Student: The target is a type III pantothenate kinase from Ferrovum, or possibly one domain of it, and the design is a 63-residue minibinder.

Target sequence: MWLYLDLGNSQLKWGLRQGGLWIQRGRLPLTHLDQLPMEWHTFPPLHAAHGVSVAHPDLRAQVESACQDLGLSPCWHSSKLSEGGVRNGYDHPAQLGPDRWMALQGAWHLQHQAALVVMAGTATTLDSLDEKGNFLGGMILPGLTLMRHSLHQGTAHLPAIEQEGTHTLQARSTQDAIQSGAWAATLGALKLARDALSQKGSRVPVFLGGGHHAELSPYLEGPLHVYPELVLEGLALLLEERSGANLTQ

Starting binder: SEEEAAKKKAADLFMKMFLDVKRKGDPDGMFNLMLFYYEQGDDMDFTDEERDELLAAFAELFR

Computed backbone of the complex, before any changes:
């Protein structure tokens, strides 16, 4: 059984996996990493820990300490020039966040097709993968929460506005206009990236993950594949493919 | 209270990381801290002076 870790910008997400199956998954906010021993105290014996991190080294050290209590030292993966049939098209491949790299790995290993890979998290990333496994580049937007908060700059931490109101292009209040604008800007960028990657009369699939995926998914035409934890999926599929090939020897 | 102490401790940790990233001149690290701040800020109890310093640094990312 292996532990997979996604140490993101606002949350640690983790999963226990055995025999190609997710046995248990969880998450904690980065402000609550001191709770990891309690979250993990019932874990069975583990053989390895693998992860990606975009967090500050001090937060990474907290996760490493919790892994050490389980008798593990996590292997932290980075973006590469080429790995798992995916080629990294960034001018400087190391600049690509390892979370985005593993999301691309997830999409590629799930279908081996051209795809737009969308992670709607604290930031929204829109990454183009062609039918040959080339990552062609992408875009980064502020996430939906950040876009909305940027227009409420009167205080540094306005509460998240939980609005299940209408998403409309002709909003008739300032609050609805802010809500709708972030949503429309995100979908607009997505549609532009998807259309640029698609052939006439054929639409590339979207792989959609991240904590805010549910605000976008109702407004997307198929093919659509929703994987909220696509980063964990990518880590697992990539690394178990290597281990599965070795185990079959 | 213990909750107030925990929020202050979280803010102190954030400020330590912020000052490290600012000193190193790491714009990617600063962007990641800004995302952390806006997503998790309710769990951190910053002073007004600390908050003003953070917002000024975050604004520099978009200059």
């Amino acid at each position: 059984m292996w532990l997979y870790l996604d140490l993101g910008n606002s949350q640690l997400k983790w999963g226990l996996r055995q025999g190609g199956l997710w046995i248990q998954r969880g998450r904690l906010p980065l402000t609550h990493l001191d709770q990891l021993p309690m979250e993990w105290h019932t874990f069975p014996p583990l053989h390895a820990a693998h992860g990606v991190s975009v967090a500050h080294p001090d937060l990474r050290a907290q996760v490493e300490s919790a892994c050490q209590d389980l008798g593990l030292s996590p292997c932290w993966h980075s973006s590469k020039l080429s790995e798992g049939g995916v080629r990294n098209g960034y001018d400087h491949p190391a600049q690509l966040g390892p979370d985005r790299w593993m999301a691309l790995q997830g999409a590629w290993h799930l279908q081996h097709q051209a795809a737009l890979v969308v992670m709607a998290g604290t930031a929204t990333t829109l990454d183009s993968l062609d039918e040959k496994g080339n990552f062609l580049g992408g875009m980064i937007l502020p996430g939906l929460t950040l876009m909305r908060h940027s227009l409420h700059q009167g205080t540094a931490h306005l509460p998240a506005i939980e609005q299940e109101g209408t998403h409309t292009l002709q909003a008739r209040s300032t609050q609805d206009a802010i809500q709708s604008g972030a949503w429309a800007a995100t979908l607009g960028a997505l549609k532009l990236a998807r259309d640029a990657l698609s052939q006439k009369g054929s639409r590339v699939p979207v792989f959609l993950g991240g904590g805010h995926h549910a605000e976008l998914s109702p407004y997307l035409e198929g093919p659509l594949h929703v994987y909220p934890e696509l980063v964990l999926e990518g880590l697992a599929l990539l690394l178990e493919e290597r281990s599965g090939a070795n185990l079959t020897q | 209270s213990e909750e107030e102490a925990a929020k202050k401790k979280a803010a102190d940790l954030f400020m330590k990381m912020f000052l490290d990233v600012k000193r190193k001149g790491d714009p990617d690290g600063m962007f990641n801290l800004m995302l952390f701040y806006y997503e998790q800020g309710d769990d951190m109890d910053f002073t007004d002076e600390e908050r003003d310093e953070l917002l000024a640094a975050f604004a520099e990312l978009f200059r």

Where does the binder sit?

Tutor: Mostly on target loops bearing Asn9, Ser10, Thr31, Val54, His56 and Thr122, flanked by helical residues such as Asp58 and Leu146. The binder's second helix supplies most contacts. Every structure and change in binding here is computed, not measured. We compare each variant with the baseline, the best design so far.

Student: The binder's Glu39, in helix 2, rests against target Ser10. Is the design improved by Glu39Asp?

Tutor: It appears so in the predictions, and this becomes the baseline. Asp39 hydrogen-bonds to Ser10 and also touches target Thr122. The shorter side chain probably positions its carboxylate better among these hydroxyls.

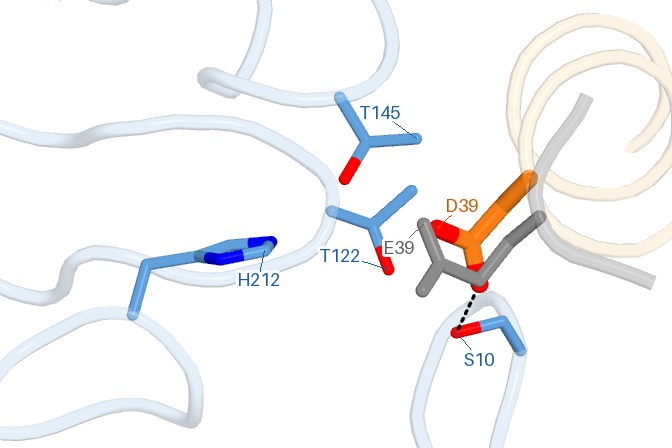
Glu39Asp near target Ser10 and Thr122, with the old side chain gray, the new one orange and target residues blue. Here and below, any dashes link polar atoms that lie close in one sampled model; the text follows the consensus of the predictions, so the two can differ.

Student: Is Asp39Thr, which replaces that hydrogen-bonding carboxylate, a stronger or weaker binder than the baseline?

Tutor: Weaker, as modelled. Thr39 still meets target Thr122 but loses Ser10, as does the binder's Gln40. A hydroxyl on a short, branched side chain seems a poor substitute for the carboxylate.

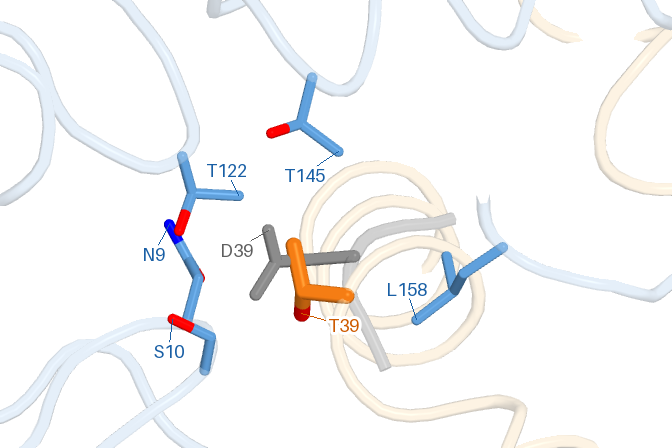
Asp39Thr beside target Asn9, Ser10 and Thr122.

Student: Would Asp39Asn, putting an amide where the acid meets target Ser10 and Thr122, bind less well?

Tutor: Yes, less well by prediction, and no reliable pose emerges. Asparagine is nearly the same shape, which suggests that aspartate's charge or paired acceptor oxygens matter as well as its length. Asp39 stays.

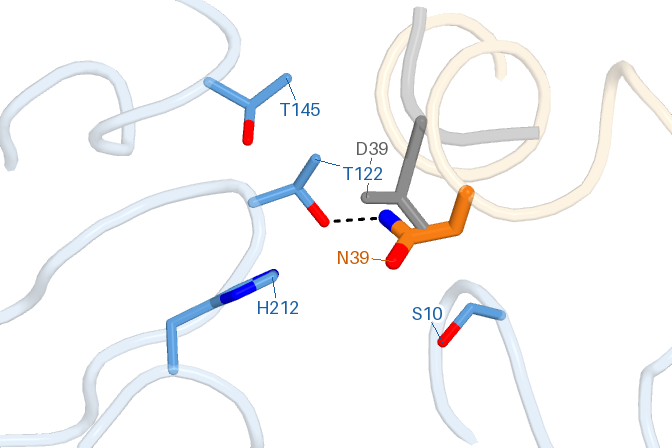
Asp39Asn with target Ser10, Thr122 and Thr145.

Student: The binder's Asn32, also in helix 2, hydrogen-bonds to the backbone of target Val54. Does Asn32Arg improve things?

Tutor: It appears so, with a large predicted gain. Arg32 gives up the backbone bond but lies against Val54 and hydrogen-bonds to target Asn9. Its long stem and guanidinium tip plausibly let it serve both loops. The baseline now carries Asp39 and Arg32.

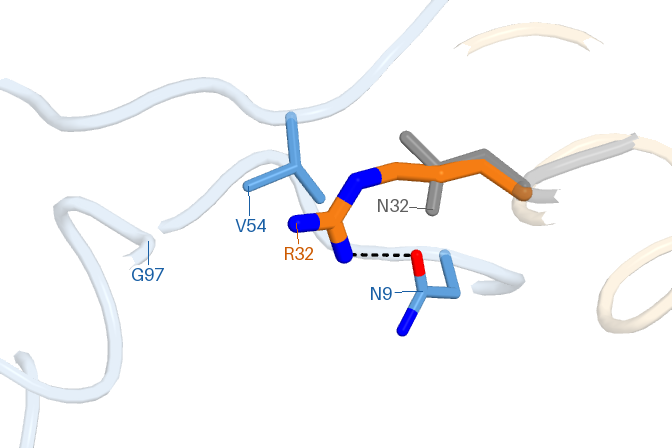
Asn32Arg among target Asn9, Val54 and Gly97.

Student: One turn along, the binder's Phe36 packs against target Leu30 and Thr31. Is Phe36Tyr stronger or weaker?

Tutor: Much weaker, the prediction says. Tyr36 keeps both contacts and even adds a hydrogen bond to the Thr31 backbone, so the contacts don't explain the loss. Perhaps burying the hydroxyl costs more than that bond repays.

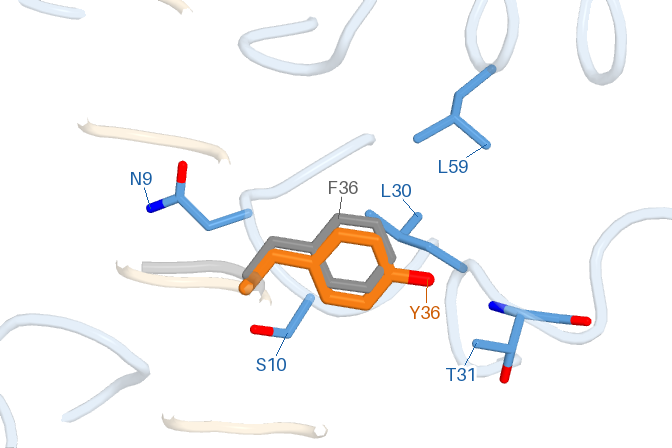
Phe36Tyr near target Leu30, Thr31 and Leu59.

Student: In binder helix 1, Val21 only grazes target His56. Would Val21Arg bind less well?

Tutor: Yes, far less well in the model, with no dependable placement on the target. The cause is uncertain, but a long, charged side chain may crowd the His56 loop or upset the binder's own packing.

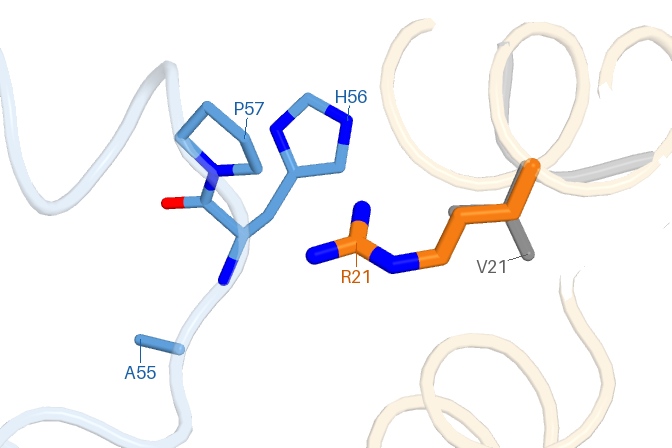
Val21Arg, overlaid on the earlier design's pose, beside target Ala55, His56 and Pro57.

Student: The binder's Arg32 bonds to target Asn9 and leans on Val54. Is the design improved by Arg32Leu?

Tutor: It appears not; predicted binding worsens sharply, and the pose becomes uncertain. Leucine offers a greasy surface but cannot hydrogen-bond to Asn9, which is probably part of the trouble.

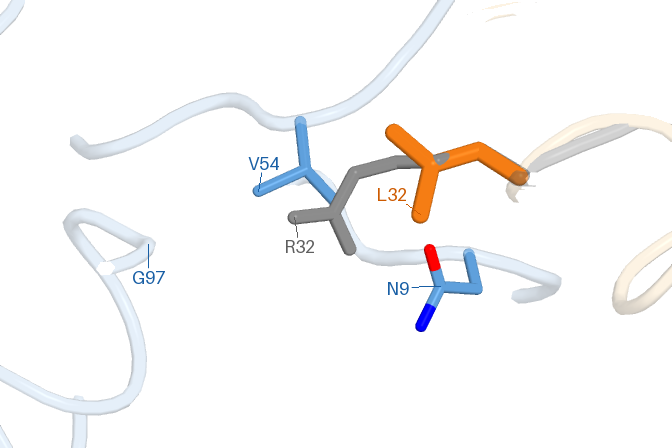
Arg32Leu, overlaid on the earlier design's pose, with target Asn9 and Val54.

Student: Arg32Lys keeps a positive charge at that spot between target Asn9 and Val54. Stronger or weaker?

Tutor: Predicted to be much weaker. Lys32 hardly reaches either residue, and the binder's Leu35 loses Asn9, although its Phe36 picks up target Ser10. Charge alone seems insufficient; arginine's reach and broad hydrogen-bonding tip probably matter.

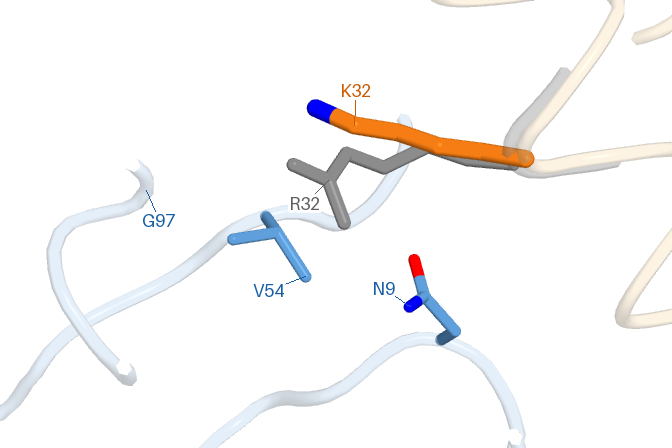
Arg32Lys near target Asn9, Val54 and Gly97.

Student: Late in helix 2, the binder's Asp43 sits against target Thr31. Would Asp43Val bind less well?

Tutor: Yes, it is expected to. Val43 only brushes Thr31, and again binder Leu35 leaves Asn9 while Phe36 gains Ser10. Valine cannot pair with a threonine hydroxyl and favors helices only weakly, so it may simply have little to offer here.

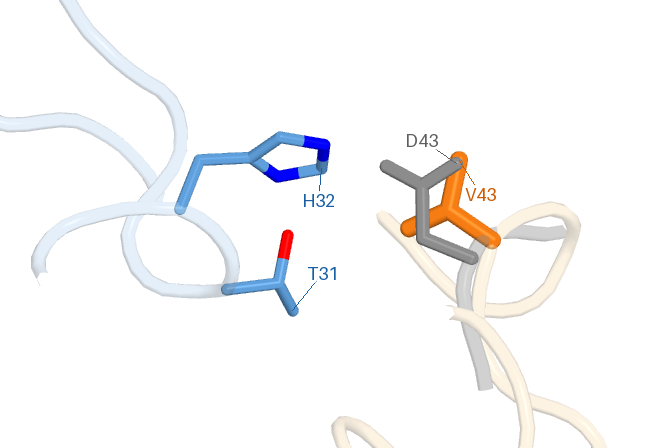
Asp43Val beside target Thr31 and His32.

Student: What about the binder's Leu35 itself, which packs against target Asn9 from helix 2? Is Leu35His an improvement?

Tutor: It appears not; computed binding falls steeply, and no trustworthy pose is found. A rigid, polar ring may fit badly in the space leucine fills.

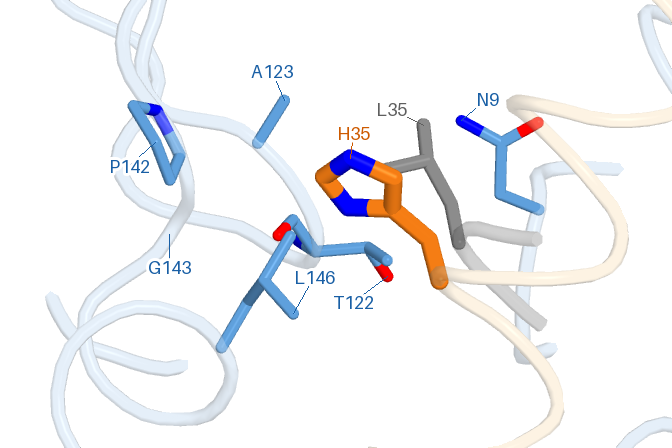
Leu35His among target Asn9, Thr122, Ala123 and Leu146.

Student: Leu35Gly removes the side chain touching target Asn9 altogether. Is that stronger or weaker than the baseline?

Tutor: Weaker by prediction, though the loss is smaller than with histidine. Gly35 just skims target Thr122, and binder Asp39 loses that residue. The binder's Phe31 and Met34 now meet target Leu146, and Arg32 packs against Asn9, perhaps compensating in part. Leucine likely provides both filling and helix stability, so it stays.

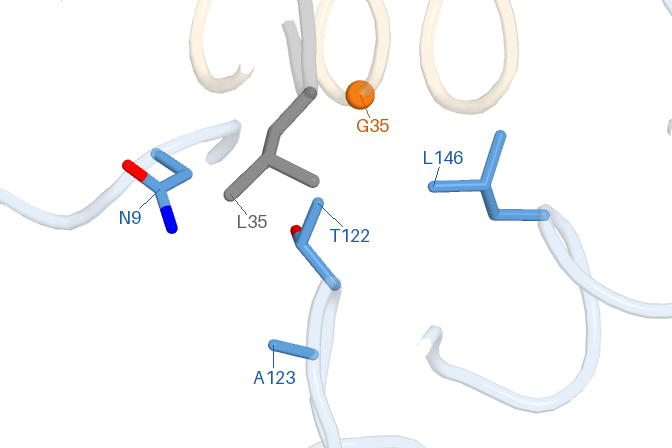
Leu35Gly with target Asn9, Thr122 and Leu146.

Student: The binder's Asp42, in helix 2, has no lasting contact with the target. Would Asp42Asn bind less well?

Tutor: No, about as well, according to the model. Asn42 lightly touches target Leu158 and Pro159. Elsewhere, binder Tyr37 bonds to the target's Ala156 backbone, Tyr38 meets Leu158 and Phe36 meets Ser10, without net benefit. This position seems peripheral, and the baseline keeps Asp42.

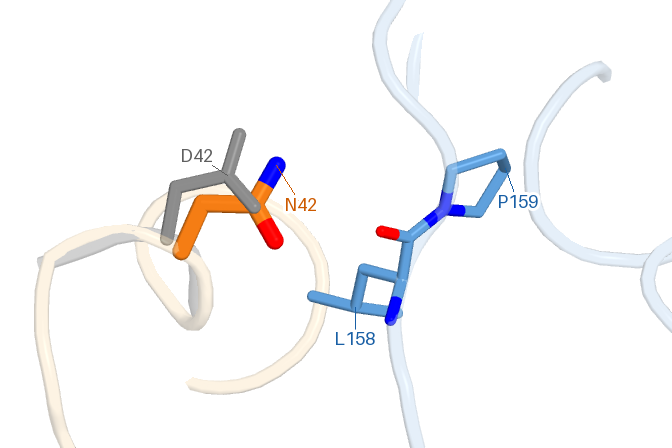
Asp42Asn near target Leu158 and Pro159.

Student: The binder's Lys9, in helix 1, makes glancing contact with target Asp34. Is the design improved by Lys9Arg?

Tutor: It appears not; the prediction is essentially unchanged. Arg9 finds no consistent partner on the target, so the nearby opposite charge probably contributes little. Lys9 remains.

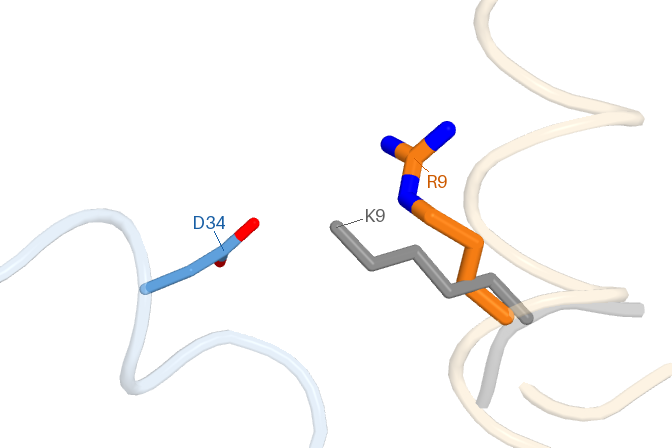
Lys9Arg and target Asp34.

Student: Back in helix 2, the binder's Gln40 lies against target Ser10. Is Gln40Asn stronger or weaker?

Tutor: Stronger, as predicted, and it joins the baseline. Asn40 hydrogen-bonds to the Ser10 backbone and packs against target Thr31. Its binder neighbors gain hydrogen bonds too, Asp39 to Thr122 and Asp43 to Thr31. The shorter amide may let this stretch of helix settle more snugly.

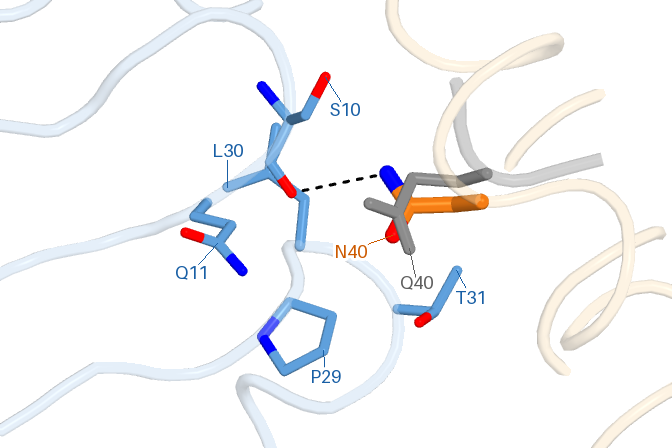
Gln40Asn among target Ser10, Pro29 and Thr31.

Student: In this baseline, binder Arg32 still bonds to target Asn9 and touches Val54. Would Arg32Phe bind less well?

Tutor: Yes, far less well in the prediction. Phe32 spreads across target Asn9, Leu30, Val54, Ala55, His56 and Leu59, but the hydrogen bond is gone. Broader packing apparently cannot replace it, and the ring may shield polar groups that need partners.

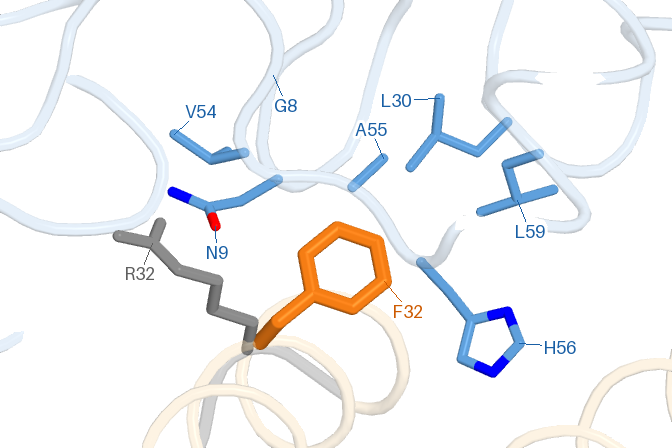
Arg32Phe surrounded by target Asn9, Leu30, Val54, His56 and Leu59.

Student: Arg32Asn puts the starting residue back in place of the arginine spanning target Asn9 and Val54. Is that an improvement?

Tutor: It appears not; modelled binding is much worse. Asn32 recovers its bond to the Val54 backbone and touches Asn9 without bonding to it. Arginine's advantage thus persists alongside Asn40, and no other residue tried here shows its hydrogen bond to Asn9.

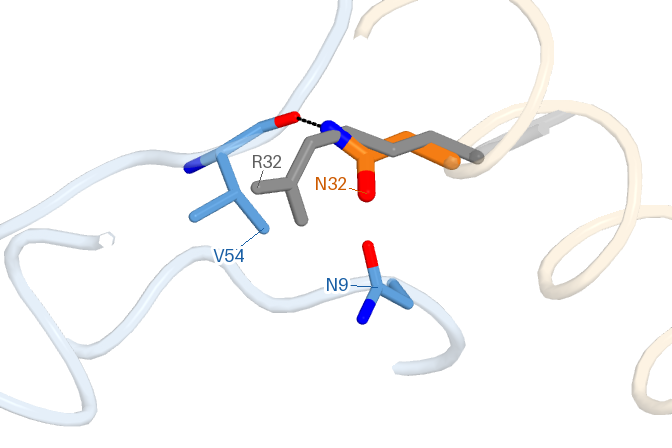
Arg32Asn with target Asn9 and Val54.

Student: Which design comes out best overall?

Tutor: The one with the mutations Asn32Arg + Glu39Asp + Gln40Asn. It is predicted to bind far better than the starting design, with a confidently modelled interface.

Final binder: SEEEAAKKKAADLFMKMFLDVKRKGDPDGMFRLMLFYYDNGDDMDFTDEERDELLAAFAELFR

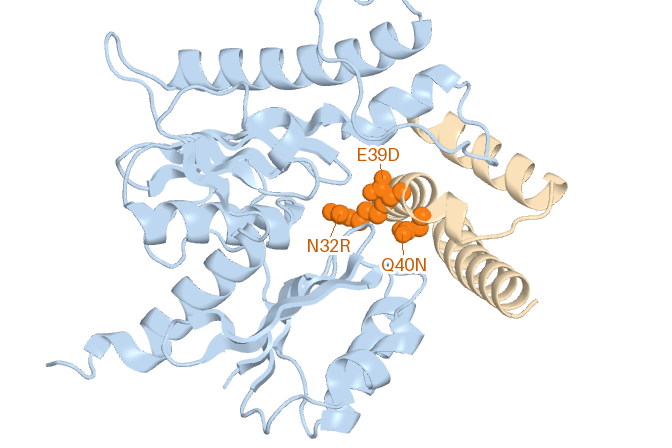
The whole final complex, with the target pale blue, the binder pale orange and side chains that differ from the start as orange spheres.

Student: So what does this target want from a binder?

Tutor: The predictions favor a helix 2 with well-fitted polar groups around a hydrophobic patch. Binder position 32 needs arginine, reaching target Asn9 and Val54. Aspartate at 39 suits the hydroxyls of Ser10 and Thr122, asparagine at 40 suits the Ser10 backbone, and aspartate at 43 pairs with Thr31. Among them, Leu35 packs against target Asn9 and Thr122, and Phe36 against Leu30, Thr31 and Leu59.

From helix 1, binder Lys16 forms a salt bridge with target Asp58, Asp20 bonds to His56, and Met17 packs between them, though these positions are untested. The conservative swaps at binder positions 9 and 42 make little difference.

The predictions argue against lysine, asparagine, leucine or phenylalanine at 32, histidine or glycine at 35, tyrosine at 36, threonine or asparagine at 39, valine at 43 and arginine at 21. They reward the right length and chemistry in each spot more than extra contacts.